Substitutions in a minibinder against the arabinose operon regulatory protein

The target is the arabinose operon regulatory protein from Pseudomonadota, possibly one domain of it: MMTYRDAWFELALLTNGRSFPRHTHDEFVISANLSGLETVWLDGETFVATNDMVTTYNPDQLQGSDNEFDRWQCASLYVHPRAFEHYFHQTFRFSRGWNPSAQLASELKQLVTSDLDDSTRQERIILLLAGLMENQHHVPSQGQVKEAERITRIKDGLLNDLSDVPTLDQLAQQENLSVAHLVRSFNQAVGLPPLAWLMQRRMCKARELLRQGTAISQVAGDVGFADQAHFTKAFNRYNAMTPGQFRRINF

The starting design is a minibinder of 63 residues: DLLKLFKKLYKELNDEEKKKVQKEIIEIYIYAFEKGVTSIDSEIFFKKLVVVIKYILKRRKQQ

Modelled complex:
């Protein structure tokens, strides 16, 4: 069942599959088992995928699998063949199909199972891909990118006008970075990627305005939502109550 | 065939024992990853797993 799609990515939850005969995809395929154990055949190699690893497949790579052992559920991410060029400004291919990392496996599972807005989901997919690229090369601990002035500029740009927020592409262009580099460096410095961080700031401002008695339709506009319905949905997601409910308990 | 034997023996395990085998599997891949290995010989891999499972089954009968 497909749970998300944009121009570059598609997420799906696969359930109760048994065997997949050998086949190919036009996309990169990246998978993590939520339950069950899978034997994977990939270009002449057989390996076993557990719940604490991510399996990766290149475009046109011959692949097959068998999950007769247990009930099987799998989170799968399909990546456009040109996505690495778009987001990372480089070509890429996985050098192996098995990627042991409970952290990366958990991140992929959460992309499928969590209730996320689209921009947060996109940012987390970019971070997942960055982590997989690093896992393929076994990068040891490295120096932090400390760009306090850049991070401050990005925050200021995001908060300058909540009704006219720059896109990740625009911010990356302004800072002469790839989108992936922008998202990763901001996340490392701040603890959240840029648009997820902005959403937290929008909710803080919304709560402040609601406590001041501002009309809910005006609050929606002031914090950058196209209409009250979208605002109410987001507010409820992030605060576990509607804006109206929030106002009632604060008066 | 070691793969077929692994599958047969694995199916005989209870849920707790299966978790122990899955932990052994991931530890093999973590070790390979740390050594920079990109491919593991399937015969060696499944032979090791069969030994682990047989040990688990032997200890079950002793308890």
């Amino acid at each position: 069942m497909m749970t998300y799609r944009d121009a570059w990515f598609e997420l799906a939850l696969l359930t109760n599959g048994r065997s997949f005969p050998r086949h190919t995809h036009d996309e990169f395929v990246i998978s993590a088992n939520l339950s069950g154990l899978e034997t994977v055949w990939l270009d002449g190699e057989t390996f076993v995928a557990t719940n604490d690893m991510v399996t990766t497949y290149n475009p046109d790579q011959l692949q097959g699998s068998d999950n007769e052992f247990d009930r099987w559920q799998c989170a799968s991410l399909y990546v456009h063949p040109r996505a690495f060029e778009h987001y990372f400004h480089q070509t890429f291919r996985f050098s192996r199909g098995w990627n042991p990392s409970a952290q990366l496996a958990s991140e992929l599972k959460q992309l499928v199972t969590s209730d996320l807005d689209d921009s947060t989901r996109q940012e987390r997919i970019i971070l997942l891909l960055a982590g997989l690229m690093e896992n393929q090369h076994h990068v040891p601990s490295q120096g932090q990118v400390k760009e306090a002035e850049r991070i401050t500029r990005i925050k200021d740009g995001l908060l300058n006008d909540l009704s006219d927020v720059p896109t990740l592409d625009q911010l990356a262009q302004q800072e002469n970075l790839s989108v992936a580099h922008l998202v990763r460096s901001f996340n490392q410095a701040v603890g959240l990627p840029p648009l997820a961080w902005l959403m937290q700031r929008r909710m803080c401002k919304a709560r402040e305005l609601l406590r001041q008695g501002t009309a809910i339709s005006q609050v929606a506009g002031d914090v950058g939502f196209a209409d009250q319905a979208h605002f109410t949905k987001a507010f409820n997601r992030y605060n576990a109550m509607t804006p109206g409910q929030f106002r009632r308990i604060n008066f | 065939d070691l793969l077929k034997l692994f599958k047969k023996l694995y199916k005989e395990l209870n849920d707790e024992e299966k978790k122990k085998v899955q932990k052994e599997i991931i530890e093999i891949y973590i070790y390979a990853f740390e050594k920079g290995v990109t491919s593991i010989d399937s015969e060696i891999f499944f032979k090791k797993l069969v030994v682990v499972i047989k040990y688990i089954l032997k200890r079950r009968k002793q308890q």

The site spans the target's strands, including Glu45, Thr46, Phe47, Val48, Met53, Trp98 and Pro100, and loops bearing Leu37, Thr50, Glu68, Phe69 and Arg96. The binder meets it with three helices and a loop. Every structure and effect described here comes from comparing computed models, not from measurement. Each step alters the running best, initially the starting design.

Step 1 changes lysine 48 to arginine in the binder's third helix, and predicted affinity falls sharply. Lys48 has no stable contact with the target and arginine keeps its charge, yet the variant cannot be placed on the target with confidence. The contacts do not explain this, and the starting design stays.

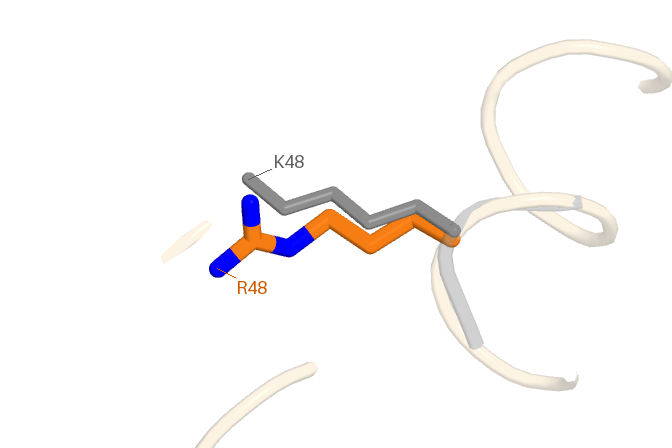
Lysine 48 to arginine, overlaid on the earlier pose, with the old side chain gray, the new one orange and no target residue (blue in the close-ups) near enough to draw. In every panel, a dashed line is a polar contact in that particular model; the description keeps to bonds found in a majority of the models.

Step 2 changes isoleucine 25 to glutamate in the second helix. As far as predicted binding goes, this is highly detrimental. Ile25 rests against the target's Val48 and Thr50, whereas the variant has no reliable binding mode. Burying a carboxylate against these uncharged side chains probably costs too much in lost hydration.

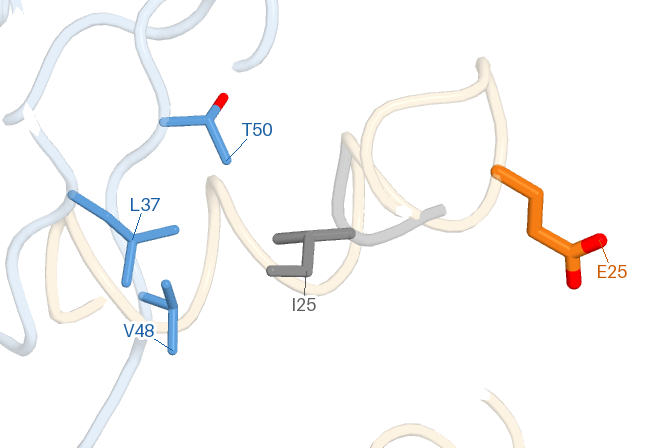
Isoleucine 25 to glutamate, overlaid on the earlier pose, beside target Leu37, Val48 and Thr50.

Step 3 changes serine 39 to lysine in the loop and tyrosine 55 to lysine in the third helix. In the modelled complex, the pair enhances affinity. Ser39 only grazes the target's Glu45 and Trp98, while Lys39 lies against Glu45, and the binder's Gln22 gains contact with target Thr50. Position 55 makes no lasting contact either way. A long, positive side chain plausibly suits the acidic Glu45, but neither substitution can take the credit alone. Both enter the running best.

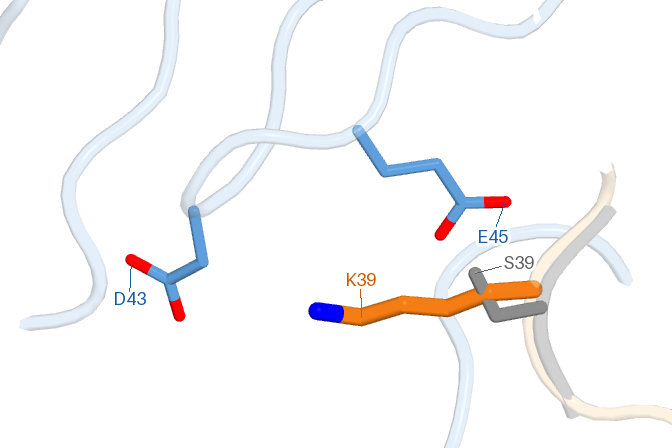
Serine 39 to lysine, with target Asp43 and Glu45.

Step 4 changes phenylalanine 6 to glutamate in the first helix, and the variant is predicted to be much looser than the running best. Phe6 leans on the target's Leu37, and with glutamate the model finds no convincing placement. A charged group is presumably a poor substitute for a ring that shields leucine from water.

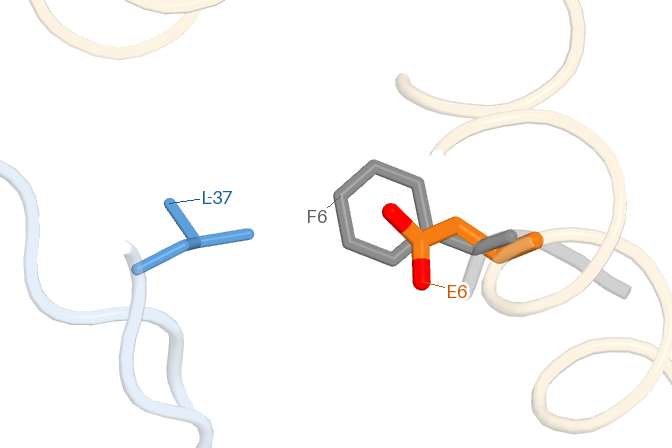
Phenylalanine 6 to glutamate, overlaid on the earlier pose, beside target Leu37.

Step 5 changes alanine 32 to threonine in the second helix and phenylalanine 46 to tyrosine in the third. Predicted affinity worsens. Thr32 touches the target's Trp98 as alanine does, while Tyr46 keeps the contact with target Val48 but loses Thr46. Elsewhere, the binder's Phe33 leaves target Pro100 and Asn135, although a few new contacts form, including a hydrogen bond from binder Ser42 to target Thr46. Either added hydroxyl could disturb the packing, and this step cannot separate them. Neither is kept.

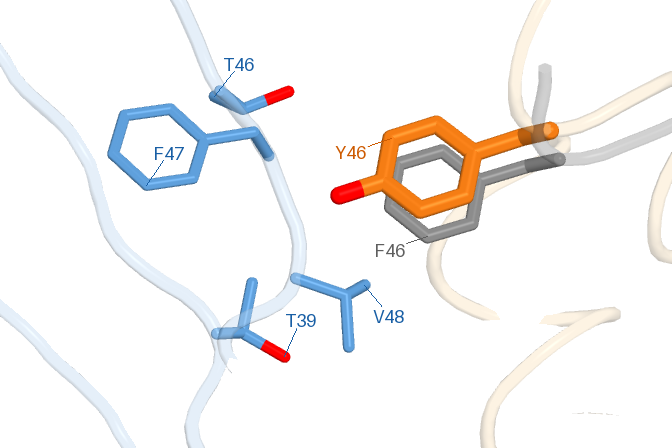
Phenylalanine 46 to tyrosine, with target Thr39, Thr46, Phe47 and Val48.

Step 6 changes isoleucine 40 to methionine in the loop. All told, the variant is expected to bind about as well as the running best. Both side chains meet the target's Trp98, and Met40 adds a hydrogen bond from its backbone to target Glu45. The binder's Lys11 gains a salt bridge to target Glu68, but its Gln22 and Ile26 lose target Thr50 and Met53, respectively. Gains and losses appear to cancel, and isoleucine stays.

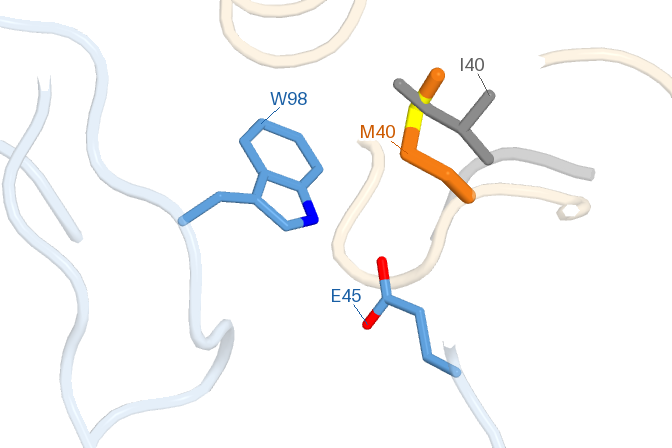
Isoleucine 40 to methionine, with target Glu45 and Trp98.

Step 7 changes tyrosine 10 to phenylalanine in the first helix and isoleucine 25 to lysine in the second, and computed affinity drops far below the running best. Tyr10 contacts the target's Leu37 and Glu68, and Ile25 its Val48 and Thr50, but the variant has no dependable pose. Together with step 2, this suggests that position 25 tolerates neither charge, though loss of the tyrosine hydroxyl may also contribute.

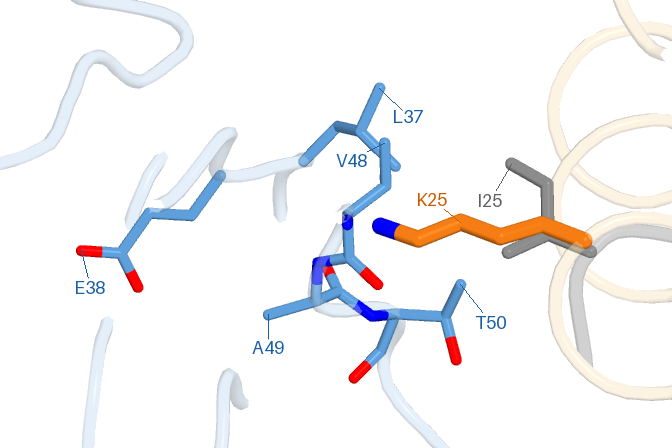
Isoleucine 25 to lysine, overlaid on the earlier pose, beside target Leu37, Glu38, Val48, Ala49 and Thr50.

Step 8 changes glutamine 22 to isoleucine in the second helix, which is strongly detrimental to predicted binding. Gln22 lies against the target's Leu37 and Thr50, and the variant's position on the target becomes uncertain. Isoleucine might seem a natural partner for leucine, but it is shorter than glutamine, branches near the backbone and lacks a polar tip. Any of these could spoil the fit, so glutamine stays.

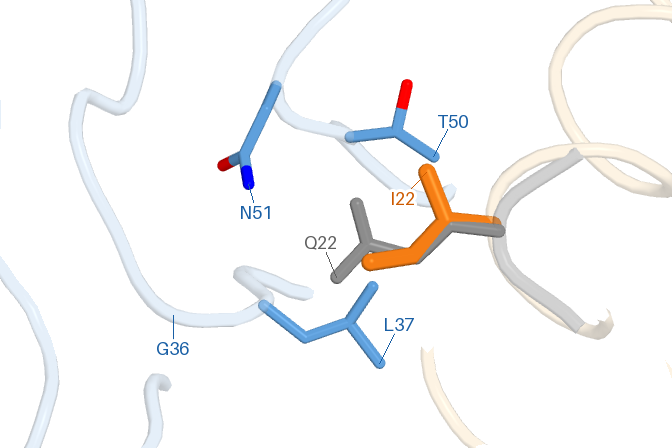
Glutamine 22 to isoleucine, overlaid on the earlier pose, beside target Gly36, Leu37, Thr50 and Asn51.

Step 9 changes tyrosine 29 to methionine in the second helix, an affinity-reducing substitution in the model. Tyr29 nestles among the target's Phe47, Met53, Trp98 and Pro100 and hydrogen bonds to the backbone of Val48. Methionine reaches the same four side chains but loses that bond. The binder's Phe45 gains target Phe47, while its Gln22 loses target Thr50. The pocket seems to reward more than hydrophobic filling, and tyrosine, with its rigid ring and hydroxyl, is retained.

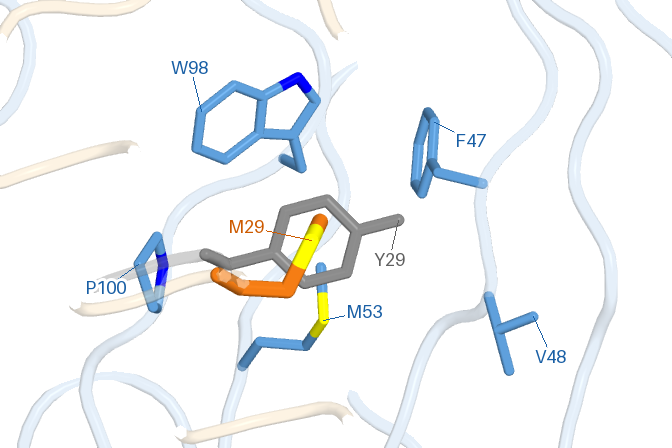
Tyrosine 29 to methionine, with target Phe47, Val48, Met53, Trp98 and Pro100.

Step 10 changes isoleucine 30 to asparagine in the second helix, and the variant is predicted to be tighter than the running best. Both residues touch the target's Pro100. The new contacts arise elsewhere: binder Phe6 with target Val48, binder Thr38 with target Ser95, and binder Phe45 with target Phe47. The unchanged local contact does not explain the gain, though asparagine may let the binder settle a little differently. Asn30 is carried forward.

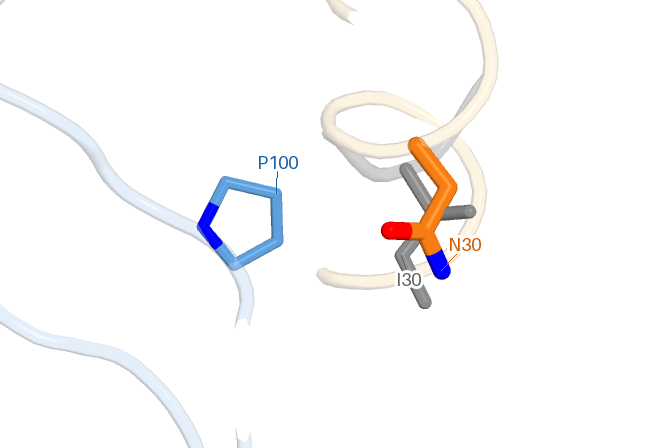
Isoleucine 30 to asparagine, with target Pro100.

Step 11 changes tyrosine 29 to lysine, and modelled affinity worsens greatly. Lys29 forms a salt bridge with the target's Glu45 and still touches Trp98 and Pro100, but it gives up Phe47, Met53 and the hydrogen bond to Val48. The salt bridge apparently cannot repay those losses. Methionine, which keeps the packing, costs less, suggesting that both packing and hydrogen bonding matter here. Tyr29 stays.

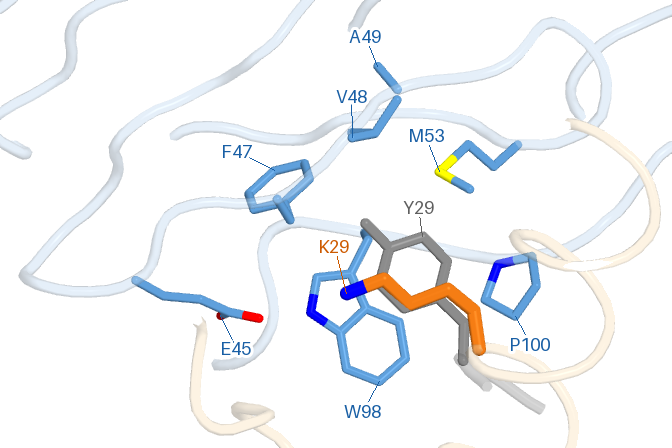
Tyrosine 29 to lysine, with target Glu45, Phe47, Val48, Ala49, Met53, Trp98 and Pro100.

Step 12 changes lysine 39 to glycine. Overall, the variant is expected to bind more weakly. In the running best, Lys39 lies along the target's Glu45 and hydrogen bonds to the backbone of Asp43, whereas glycine merely brushes Glu45. This supports a role for the lysine, which is kept, although glycine may also make the loop too flexible.

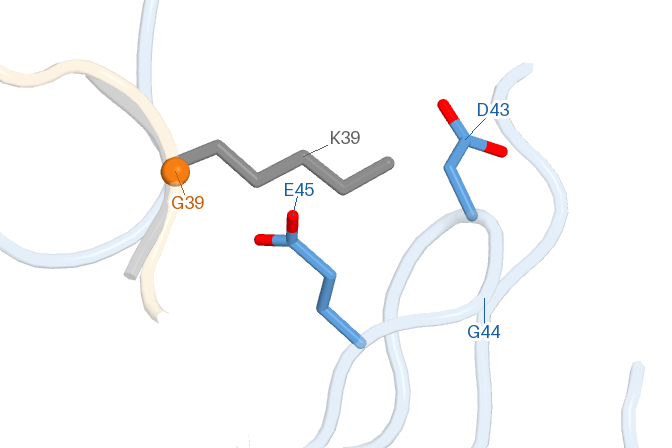
Lysine 39 to glycine, with target Asp43, Gly44 and Glu45.

Step 13 changes phenylalanine 46 to tyrosine, this time alone, and predicted affinity decreases steeply. Tyr46 keeps the contacts with the target's Thr46 and Val48 and even adds a hydrogen bond to Thr46, so the contacts do not account for the loss. The hydroxyl may be awkward to accommodate here. It could also underlie the decline in step 5, although that variant has a different background. Phe46 remains.

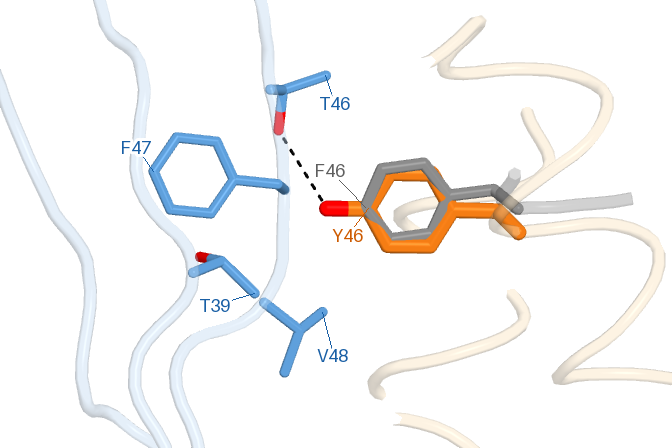
Phenylalanine 46 to tyrosine as a single substitution, with target Thr39, Thr46, Phe47 and Val48.

Step 14 changes phenylalanine 33 to isoleucine in the second helix, which benefits predicted binding. Phe33 touches the target's Arg96 and Asn135. Ile33 keeps Arg96 and exchanges Asn135 for Trp98 and Pro100. The compact side chain probably fits better against these rings, extending the hydrophobic patch around the binder's Tyr29. Ile33 joins the running best.

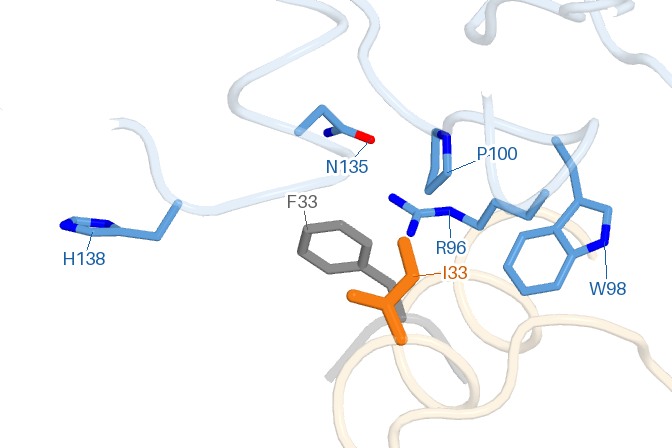
Phenylalanine 33 to isoleucine, with target Arg96, Trp98, Pro100, Asn135 and His138.

Step 15 changes phenylalanine 45 to arginine in the third helix, and in the computed complex this reduces affinity. Phe45 covers the target's Phe47 and Val48. Arginine keeps Phe47 and adds a salt bridge to target Glu45 and a hydrogen bond to the backbone of target Thr46. However, it loses Val48, and the binder's Ile40 loses contact with Glu45. As in step 11, the polar gains seem worth less than the packing they replace, and phenylalanine stays.

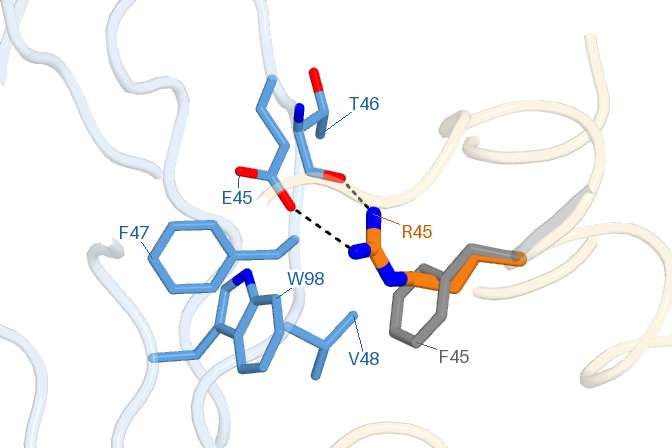
Phenylalanine 45 to arginine, with target Glu45, Thr46, Phe47, Val48 and Trp98.

Step 16 changes leucine 2 to asparagine in the first helix and valine 37 to lysine in the loop. In predicted affinity, the variant is about level with the running best. Position 2 has no persistent target contact either way. Val37 skims the target's Trp98, and Lys37 skims both Arg96 and Trp98, while the binder's Phe46 gains target Phe47. Both positions are peripheral, which may explain the lack of effect, and neither substitution is kept.

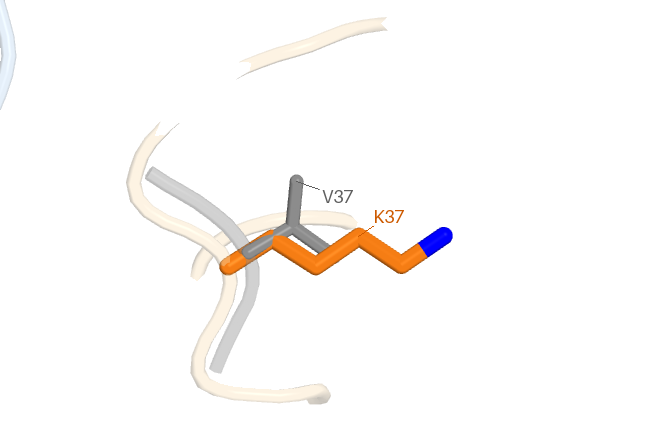
Valine 37 to lysine, with no target residue near enough to draw.

The best design overall comes from step 14 and carries serine 39 to lysine, tyrosine 55 to lysine, isoleucine 30 to asparagine and phenylalanine 33 to isoleucine. Its interface is modelled with confidence, and it is predicted to bind far better than the starting design.

Its sequence is: DLLKLFKKLYKELNDEEKKKVQKEIIEIYNYAIEKGVTKIDSEIFFKKLVVVIKKILKRRKQQ

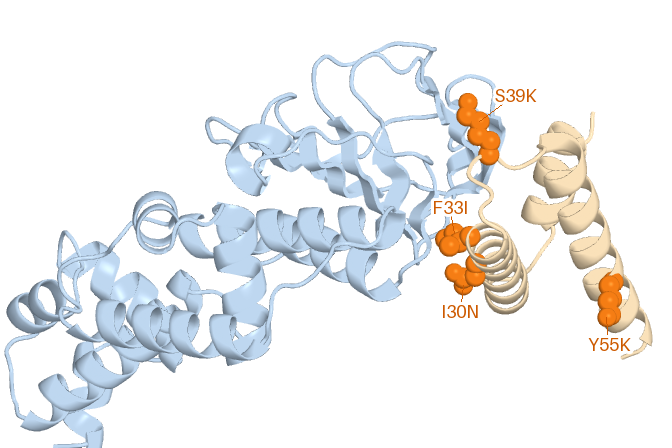
The whole final complex, with the target pale blue, the binder pale orange and the side chains that differ from the start as orange spheres.

The predictions favor a binder that covers this target's hydrophobic strand surface with well-fitted side chains. At its center is Tyr29, filling the pocket of target Phe47, Met53, Trp98 and Pro100 and hydrogen bonding to the Val48 backbone. The binder's Ile25, Phe45 and Phe46 surround target Val48, and its Phe6 and Tyr10 cover target Leu37. Against target Trp98, the models prefer isoleucine to phenylalanine at binder position 33 and accept isoleucine or methionine at 40. They favor polar residues at three other binder positions: glutamine at 22 by target Thr50, asparagine at 30 by target Pro100, and lysine at 39 by target Glu45.

The predictions argue against glutamate at binder position 6, charge at 25, isoleucine at 22, glycine at 39, a hydroxyl on the ring at 46 and, for reasons unexplained, arginine at 48. They also disfavor trading the aromatic packing at binder positions 29 or 45 for a salt bridge to the target's Glu45.